A tryptophan on one of the target's helices lay at the heart of this site, with a histidine one turn away and a stretch of leucines and phenylalanines alongside. The target was an antitoxin Xre/MbcA/ParS-like toxin-binding domain-containing protein from Gammaproteobacteria, and the binder was a two-helix miniprotein of 71 residues.

Target sequence: MRTTSEKTVKQRMILAKAVLAAAERLGLTQDQLALILSIDSVKTLTSLELDPTSKQGELALTLIRITISLDALTGGDTAWMQHFMKLPNKLTADIPMEQIQNTQGLATILQFVEGLQAKL

Starting binder: ATPEQKKAFLELRAEFKKKFKKMLAAYMALMAAVAGEGPSSPAALKIERDFVKKMDKLLEDYFEKAMKILS

A model of the two together, with the target as the first chain:
């Protein structure tokens, strides 16, 4: 049975690993990921420490939700996911990779992919 | 989504996965054919521009059709 401190450390580790995996699947560079999460560098993630209740953790969770929904919509095809991110999209009105660089654009992309995936 | 809508969506997704893979393979073959000219050559730049246009349309077509099926 884990103590409360051990549970908190595990949750931070799981979130950090998950967002690193999501970034790789979406084709984000480490610099792009750091900007999206509003952190100075990805060293926080490579040390496996990301607090789910922090602002950075909430941004990471949003990015993970986008990845999960896009994965379902593309059947898990990483190349397809990465091209969705890189190319202009009339339905989201811009390039998703550029849109996720700020809070409004991140929410727009989440709403698009999660909204469509939720209808499945 | 109704069972009919879900089936239609899965068939659409499978169809477009094949189209995407074929388009990407064709692009890679064209780029390999001009690799000796360098990535900034006129031939390589045209292949890149044509690929971007075709892929953009393919992705747009997919999501528009998915939205219609799942509406």
């Amino acid at each position: 049975m884990r103590t409360t401190s051990e549970k908190t450390v595990k949750q931070r580790m799981i979130l950090a690993k998950a967002v690193l995996a999501a970034a790789e699947r979406l084709g984000l560079t480490q610099d792009q990921l750091a900007l999206i999460l509003s952190i100075d560098s990805v060293k926080t993630l490579t040390s496996l420490e990301l607090d789910p209740t922090s602002k950075q953790g909430e941004l990471a969770l949003t990015l993970i939700r986008i990845t999960i929904s896009l994965d379902a919509l593309t059947g898990g095809d990483t190349a397809w996911m990465q091209h969705f991110m890189k190319l202009p999209n009339k339905l989201t009105a811009d390039i998703p990779m550029e849109q996720i660089q700020n809070t409004q654009g991140l929410a727009t992309i989440l709403q698009f992919v999660e909204g469509l995936q939720a209808k499945l | 989504a109704t069972p009919e809508q879900k089936k239609a969506f899965l068939e659409l997704r499978a169809e477009f996965k094949k189209k995407f893979k074929k388009m990407l393979a064709a692009y890679m073959a064209l780029m390999a054919a001009v690799a000796g000219e360098g990535p900034s050559s006129p031939a390589a730049l045209k292949i890149e521009r044509d690929f971007v246009k075709k892929m953009d349309k393919l992705l747009e077509d997919y999501f528009e059709k998915a939205m219609k099926i799942l509406s």

All structures and outcomes here were computed, and no affinity was measured. Each mutant was made from the best design so far, the template, and compared with it.

F20Y came out behind the starting design in the prediction. Phe20, on the binder's first helix, rested against the target's Ala79, Trp80 and His83. Tyrosine kept those contacts and added a hydrogen bond to His83, so perhaps the bond did not repay the cost of taking a hydroxyl out of water.

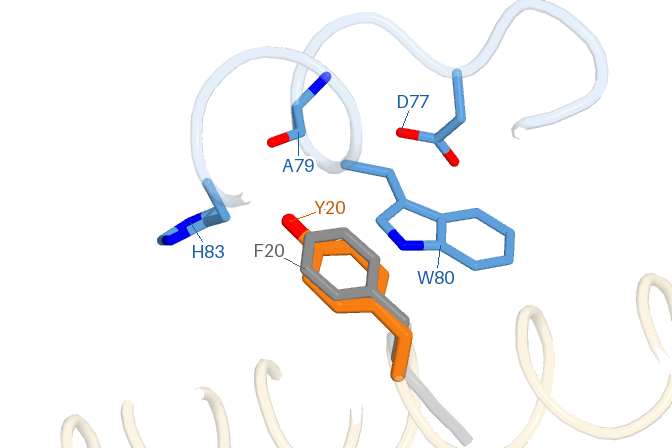
F20Y beside Ala79, Trp80 and His83, with the old side chain gray, the new one orange and target residues blue. Dashes in these pictures mark polar contacts in a single prediction; the text counts only contacts that most of the models share.

A1L, A66L and M67R together were predicted to bind far worse. Ala1 had made a backbone hydrogen bond with the target's Lys119, while on the second helix Ala66 grazed target Leu116 and Met67 lay against Leu91 and Leu116. The mutant could not be placed reliably, and no single mutation could be blamed.

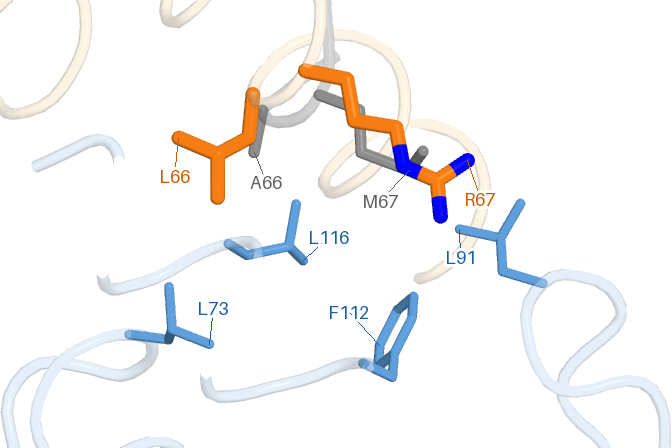
M67R and A66L near the target's Leu91, Phe112 and Leu116.

F63M had a strongly negative predicted effect and left no dependable model of the complex. From the second helix, Phe63 had reached into a hydrophobic cluster formed by the target's Leu73, Phe84, Phe112 and Leu116. Methionine is also nonpolar, which suggested that the breadth and rigidity of the ring mattered.

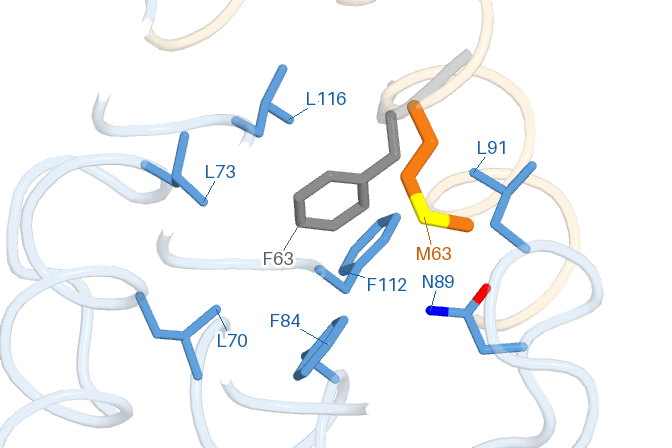
F63M laid onto the template's pose, among the target's Leu73, Phe84, Phe112 and Leu116.

F51H with E60H came out far ahead in the prediction and became the template. Both sat on the second helix. Where Phe51 had simply leaned on the target's His83, His51 hydrogen-bonded to it. Position 60 shifted from target Lys90 to Leu91, which the binder's Glu64 largely gave up. The histidine pairing was a plausible source of the gain, though the two mutations were not tried separately.

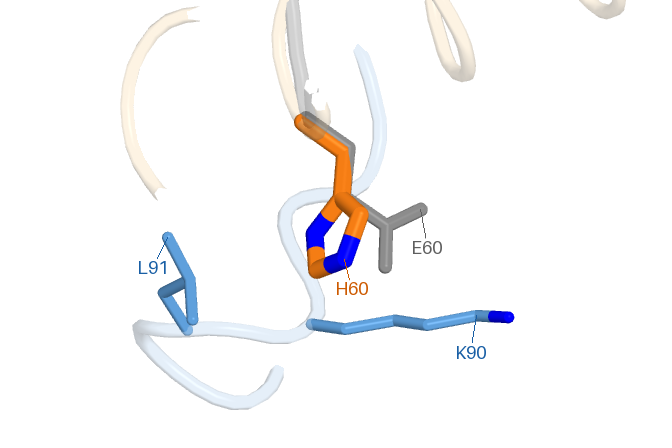
E60H beside the target's Lys90 and Leu91.

E64L was predicted to bind better and was carried forward. The glutamate, a turn further along the second helix, had only brushed the target's Leu91, whereas leucine settled against it. A nonpolar partner probably suited that loop leucine better than a carboxylate did, even though the binder's Phe63 lost touch with target Leu73.

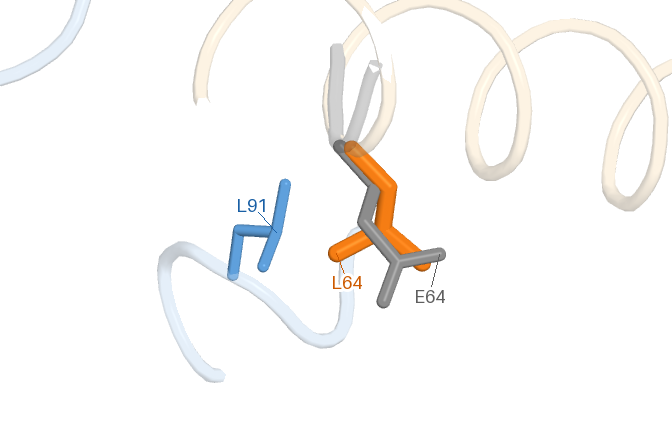
E64L next to the target's Leu91.

Combining F20K, M55W and L70Q put the mutant far behind, with no trustworthy predicted placement. Besides removing the Phe20 ring, it enlarged Met55, which had lain on the target's His83 and Leu87, and put a polar group where Leu70 had met target Leu116, Lys119 and Leu120. Lost hydrophobic packing or crowding could each have contributed.

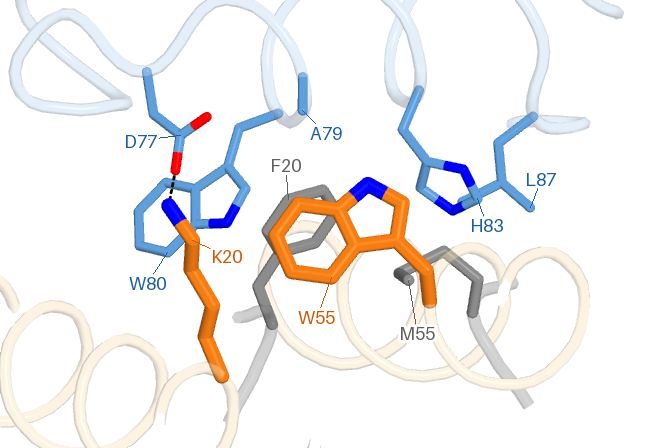
F20K and M55W with the target's Ala79, Trp80, His83 and Leu87.

For F20L, the predicted effect was large and negative. Leucine still reached the target's Trp80 but no longer Ala79 or His83. The binder's His51 also lost its hydrogen bond and Leu64 its packing, so this conservative-looking change seemed to unsettle the second helix's contacts too.

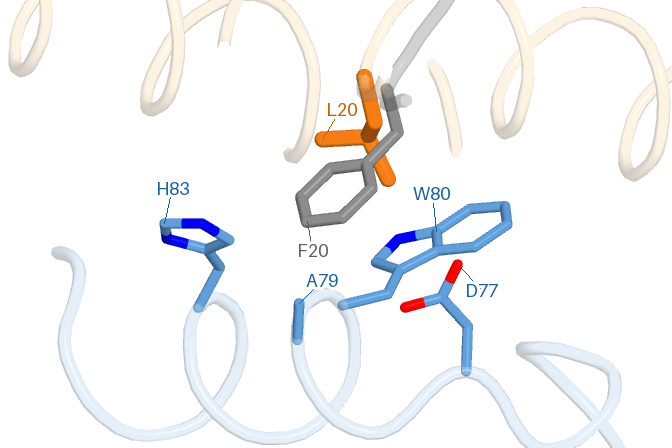
F20L near the target's Ala79, Trp80 and His83.

Y62V was predicted to bind worse. Tyr62, on the second helix, had touched the target's Trp80 while hydrogen-bonding to the backbone of Leu73. Valine kept the tryptophan contact but had neither the length nor the hydroxyl for that bond, a likely reason for the decline, although several other contacts also shifted.

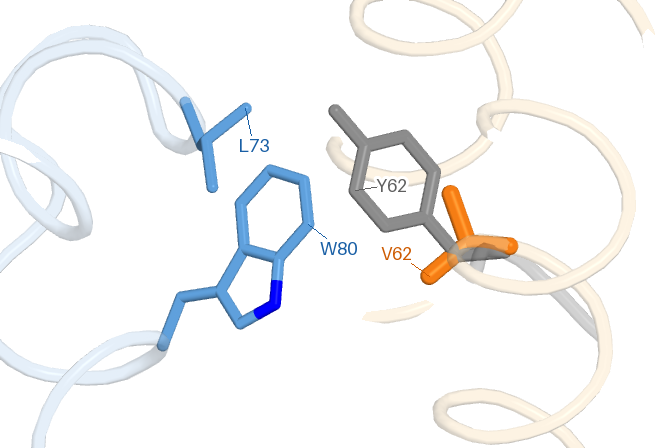
Y62V with the target's Leu73 and Trp80.

F20Q fell far behind in the prediction. No convincing binding mode emerged, so its new contacts were unknown, but a flexible polar amide was presumably a poor cover for the surface around the target's Ala79 and Trp80.

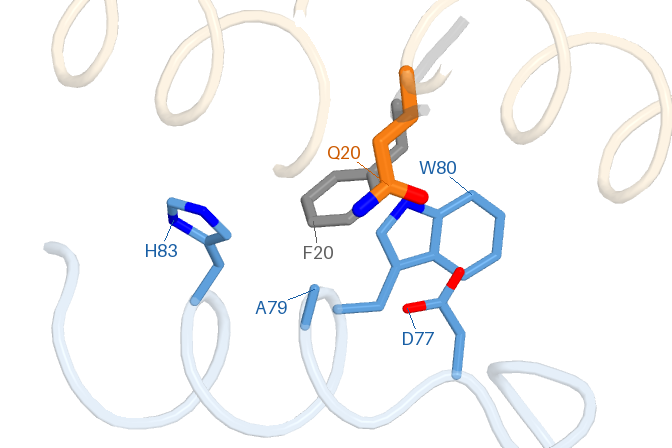
F20Q beside the target's Ala79, Trp80 and His83.

H51S was predicted to bind much worse. Serine, probably too short to bridge the gap, lost the hydrogen bond to the target's His83 and found no other lasting contact, while the binder's Leu64 came away from Leu91. This supported a role for His51 in its own right.

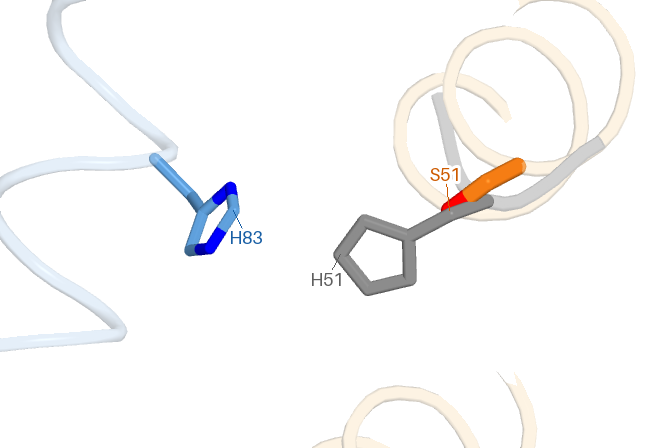
H51S opposite the target's His83.

K17Q paired with F20S had a sharply negative predicted effect, leaving the binder's position uncertain. On the first helix, Lys17 had lain along the target's Trp80 and hydrogen-bonded to the Gly75 backbone. The earlier mutants made the loss of Phe20 a suspect, but its share could not be separated from that of Lys17.

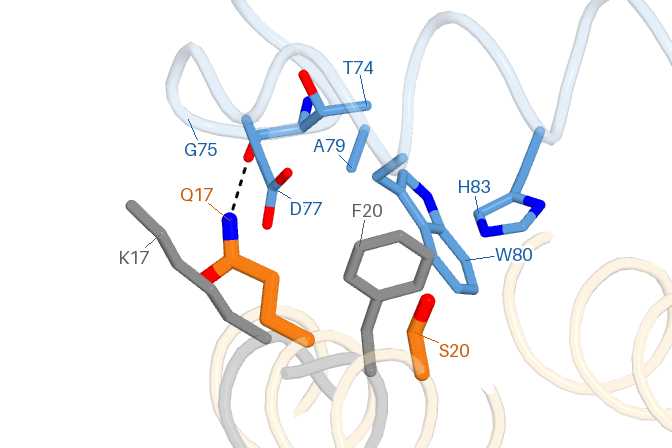
K17Q and F20S near the target's Gly75, Asp77, Trp80 and His83.

F16T came out ahead in the prediction and became the new template. Phenylalanine and threonine both touched the target's Trp80 from the first helix, and the binder's Lys17 now also reached Asp77. A smaller side chain may have let the helix settle more comfortably, though the contacts offered only a hint of this.

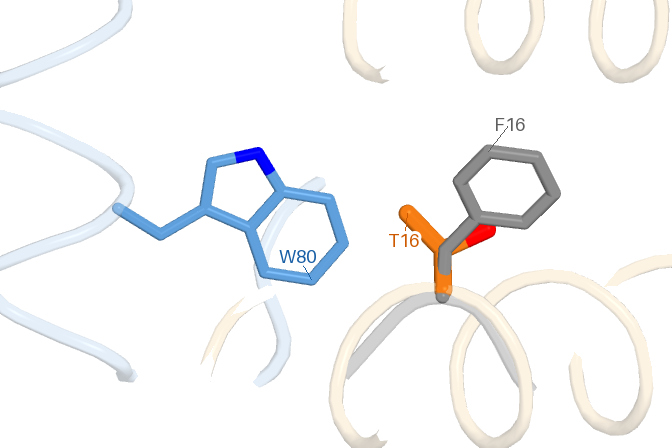
F16T against the target's Trp80.

M28E, D56S and H60E had a positive predicted effect, and all three were kept. Position 28, on the first helix, made no sustained target contact in either form. Asp56 had only skimmed the target's Leu87 and Pro88, but Ser56 hydrogen-bonded to the Pro88 backbone. His60 had rested on target Lys90 and Leu91, whereas the restored glutamate lay along Asn89 and Lys90 and bonded to the latter's backbone.

The binder's Val52 and Leu59 also picked up target Pro88 and Phe84, respectively, while Lys17 lost its bond to Gly75 and Leu70 its contact with Leu116. Loops often leave backbone groups free for polar partners, which could explain the net gain, but the credit belonged to the set.

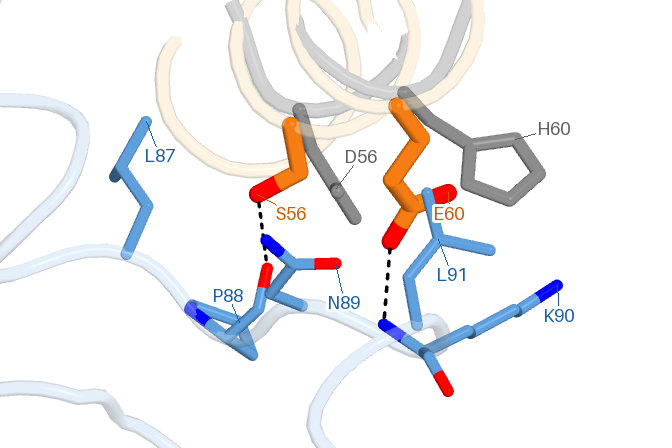
H60E and D56S along the target's Leu87, Pro88, Asn89, Lys90 and Leu91.

A1M with K21Y left the prediction about level, and the template stayed. Methionine kept the contact with the target's Leu120 but lost the backbone bond to Lys119. On the first helix, Tyr21 replaced lysine's salt bridge to target Asp77 with a hydrogen bond and packing. The binder's Lys17 took over the salt bridge, possibly compensating.

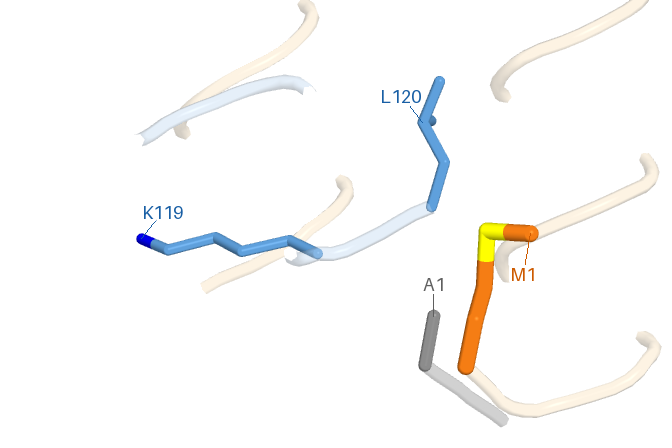
A1M beside the target's Lys119 and Leu120.

M67R alone made little predicted difference and was not kept. Methionine had lain against the target's Leu116, whereas arginine merely grazed Leu91, Phe112 and Leu116, and the binder's Ala66 now met Leu116. That tolerance cast some suspicion on A1L or A66L in the earlier triple mutant, although the template had since changed.

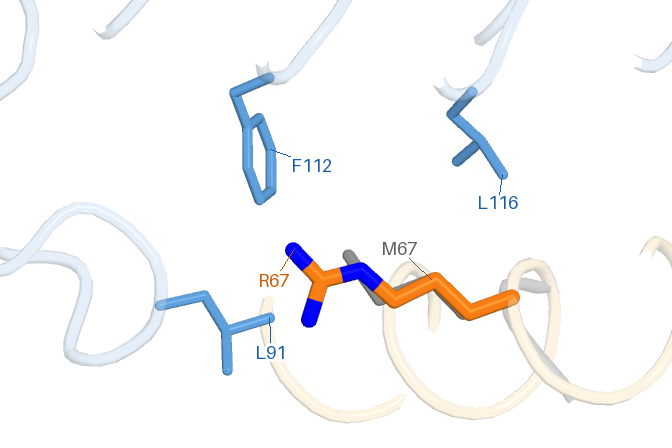
M67R near the target's Leu91, Phe112 and Leu116.

M67F was predicted to bind about as well as the template, which was retained. The ring added the target's Phe112 to the existing Leu116 contact. With both arginine and phenylalanine tolerated, position 67 appeared to contribute little that was specific.

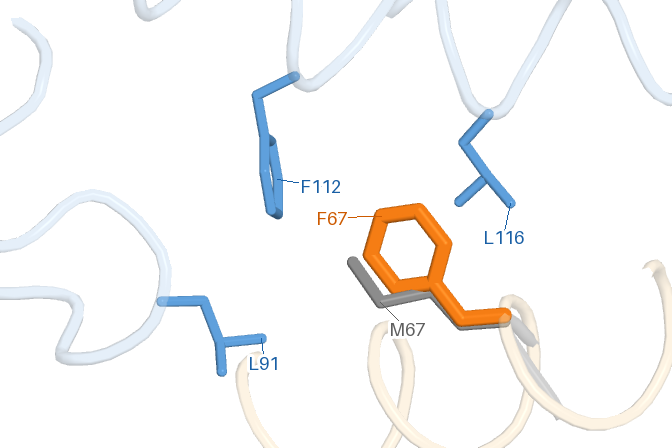
M67F with the target's Leu91, Phe112 and Leu116.

F20I came out roughly even in the prediction and was not adopted. Like leucine, isoleucine kept the target's Trp80 and lost Ala79 and His83, and here the salt bridge from binder Lys21 to Asp77 went too. The contacts did not explain why it fared so differently from leucine. Its shape may have mattered, or the newer template may have been more forgiving.

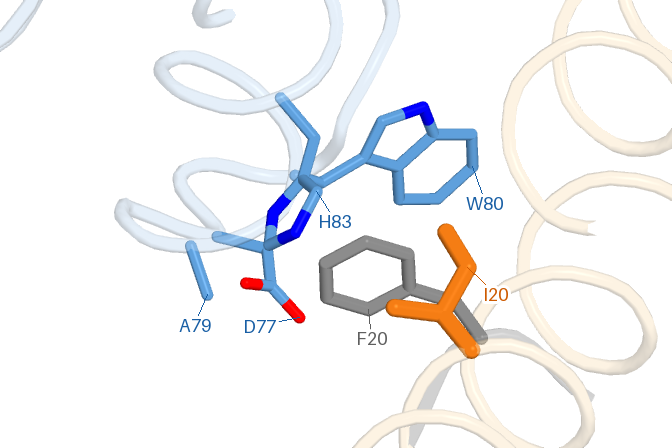
F20I near the target's Asp77, Ala79, Trp80 and His83.

The predicted effect of S71D was essentially neutral, so serine stayed. Neither side chain engaged the target consistently from the binder's C-terminus, and the added charge presumably faced solvent.

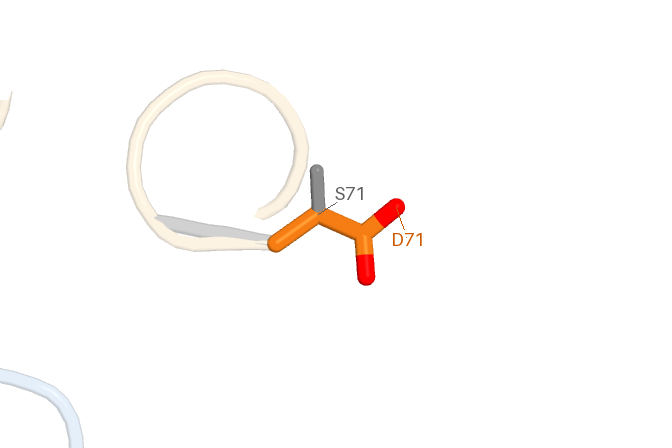
S71D, with no target residue close enough to be drawn.

R13E, K17G and L70Y together were predicted to bind far worse. Arg13, on the first helix, had hydrogen-bonded to the target's Ala72 backbone and stretched across Thr74, Gly75 and Trp80. Glutamate bonded to the Gly75 backbone instead and packed only against Trp80, which Gly17 scarcely reached. Tyr70 kept leucine's contacts with target Lys119 and Leu120, but the binder's Ala1 lost its hold on both. Making the first helix more negative near target Asp77 may have hurt, as may putting glycine in a helix, but the causes could not be separated.

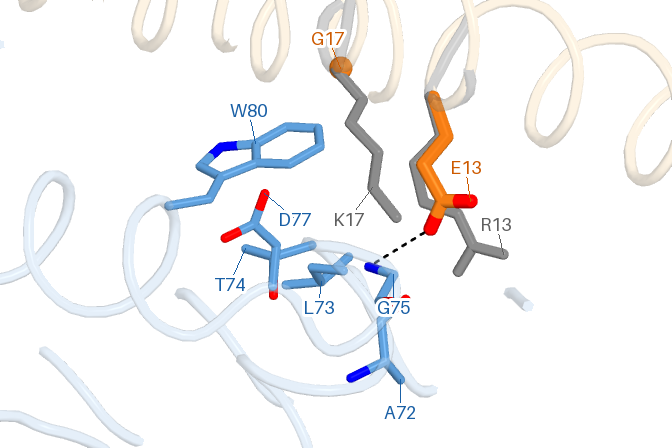
R13E and K17G beside the target's Ala72, Thr74, Gly75, Asp77 and Trp80.

The best design overall carried F16T, M28E, F51H, D56S and E64L, with position 60 back at its original glutamate. It came out far ahead of the start in the prediction, and its interface was modelled with confidence.

Final binder: ATPEQKKAFLELRAETKKKFKKMLAAYEALMAAVAGEGPSSPAALKIERDHVKKMSKLLEDYFLKAMKILS

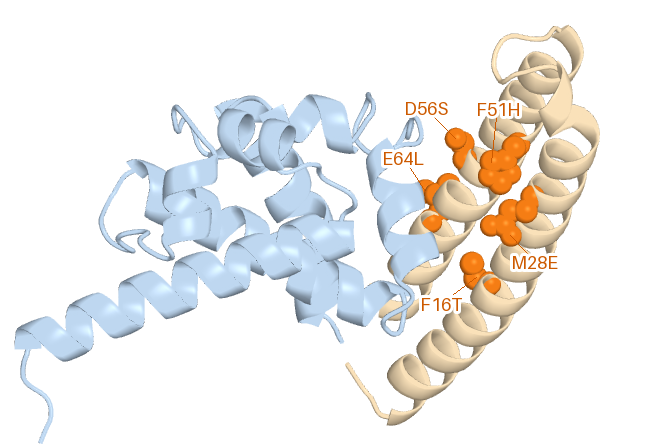
The whole final complex, with the target pale blue, the binder pale orange and side chains that differ from the start as orange spheres.

The predictions favored a binder with phenylalanine at 63 against the target's Phe84, Phe112 and Leu116, histidine at 51 bonding to His83, and tyrosine at 62 reaching the Leu73 backbone. Around target Trp80, they favored threonine over phenylalanine at 16, while phenylalanine was the safest choice at 20, matched only by isoleucine on a later template. Along the target loop from Leu87 to Leu91, they preferred leucine at 64 and, on evidence from a combined mutant, serine at 56 and glutamate at 60 as backbone partners. Long, positive side chains at 13 and 17 looked worth keeping, though they too were changed only in combination. Positions 67 and 71 tolerated the single mutations tried. The changes to avoid, by these predictions, were polar groups at 20, loss of the ring at 63, and side chains at 51 or 62 too short to make their hydrogen bonds.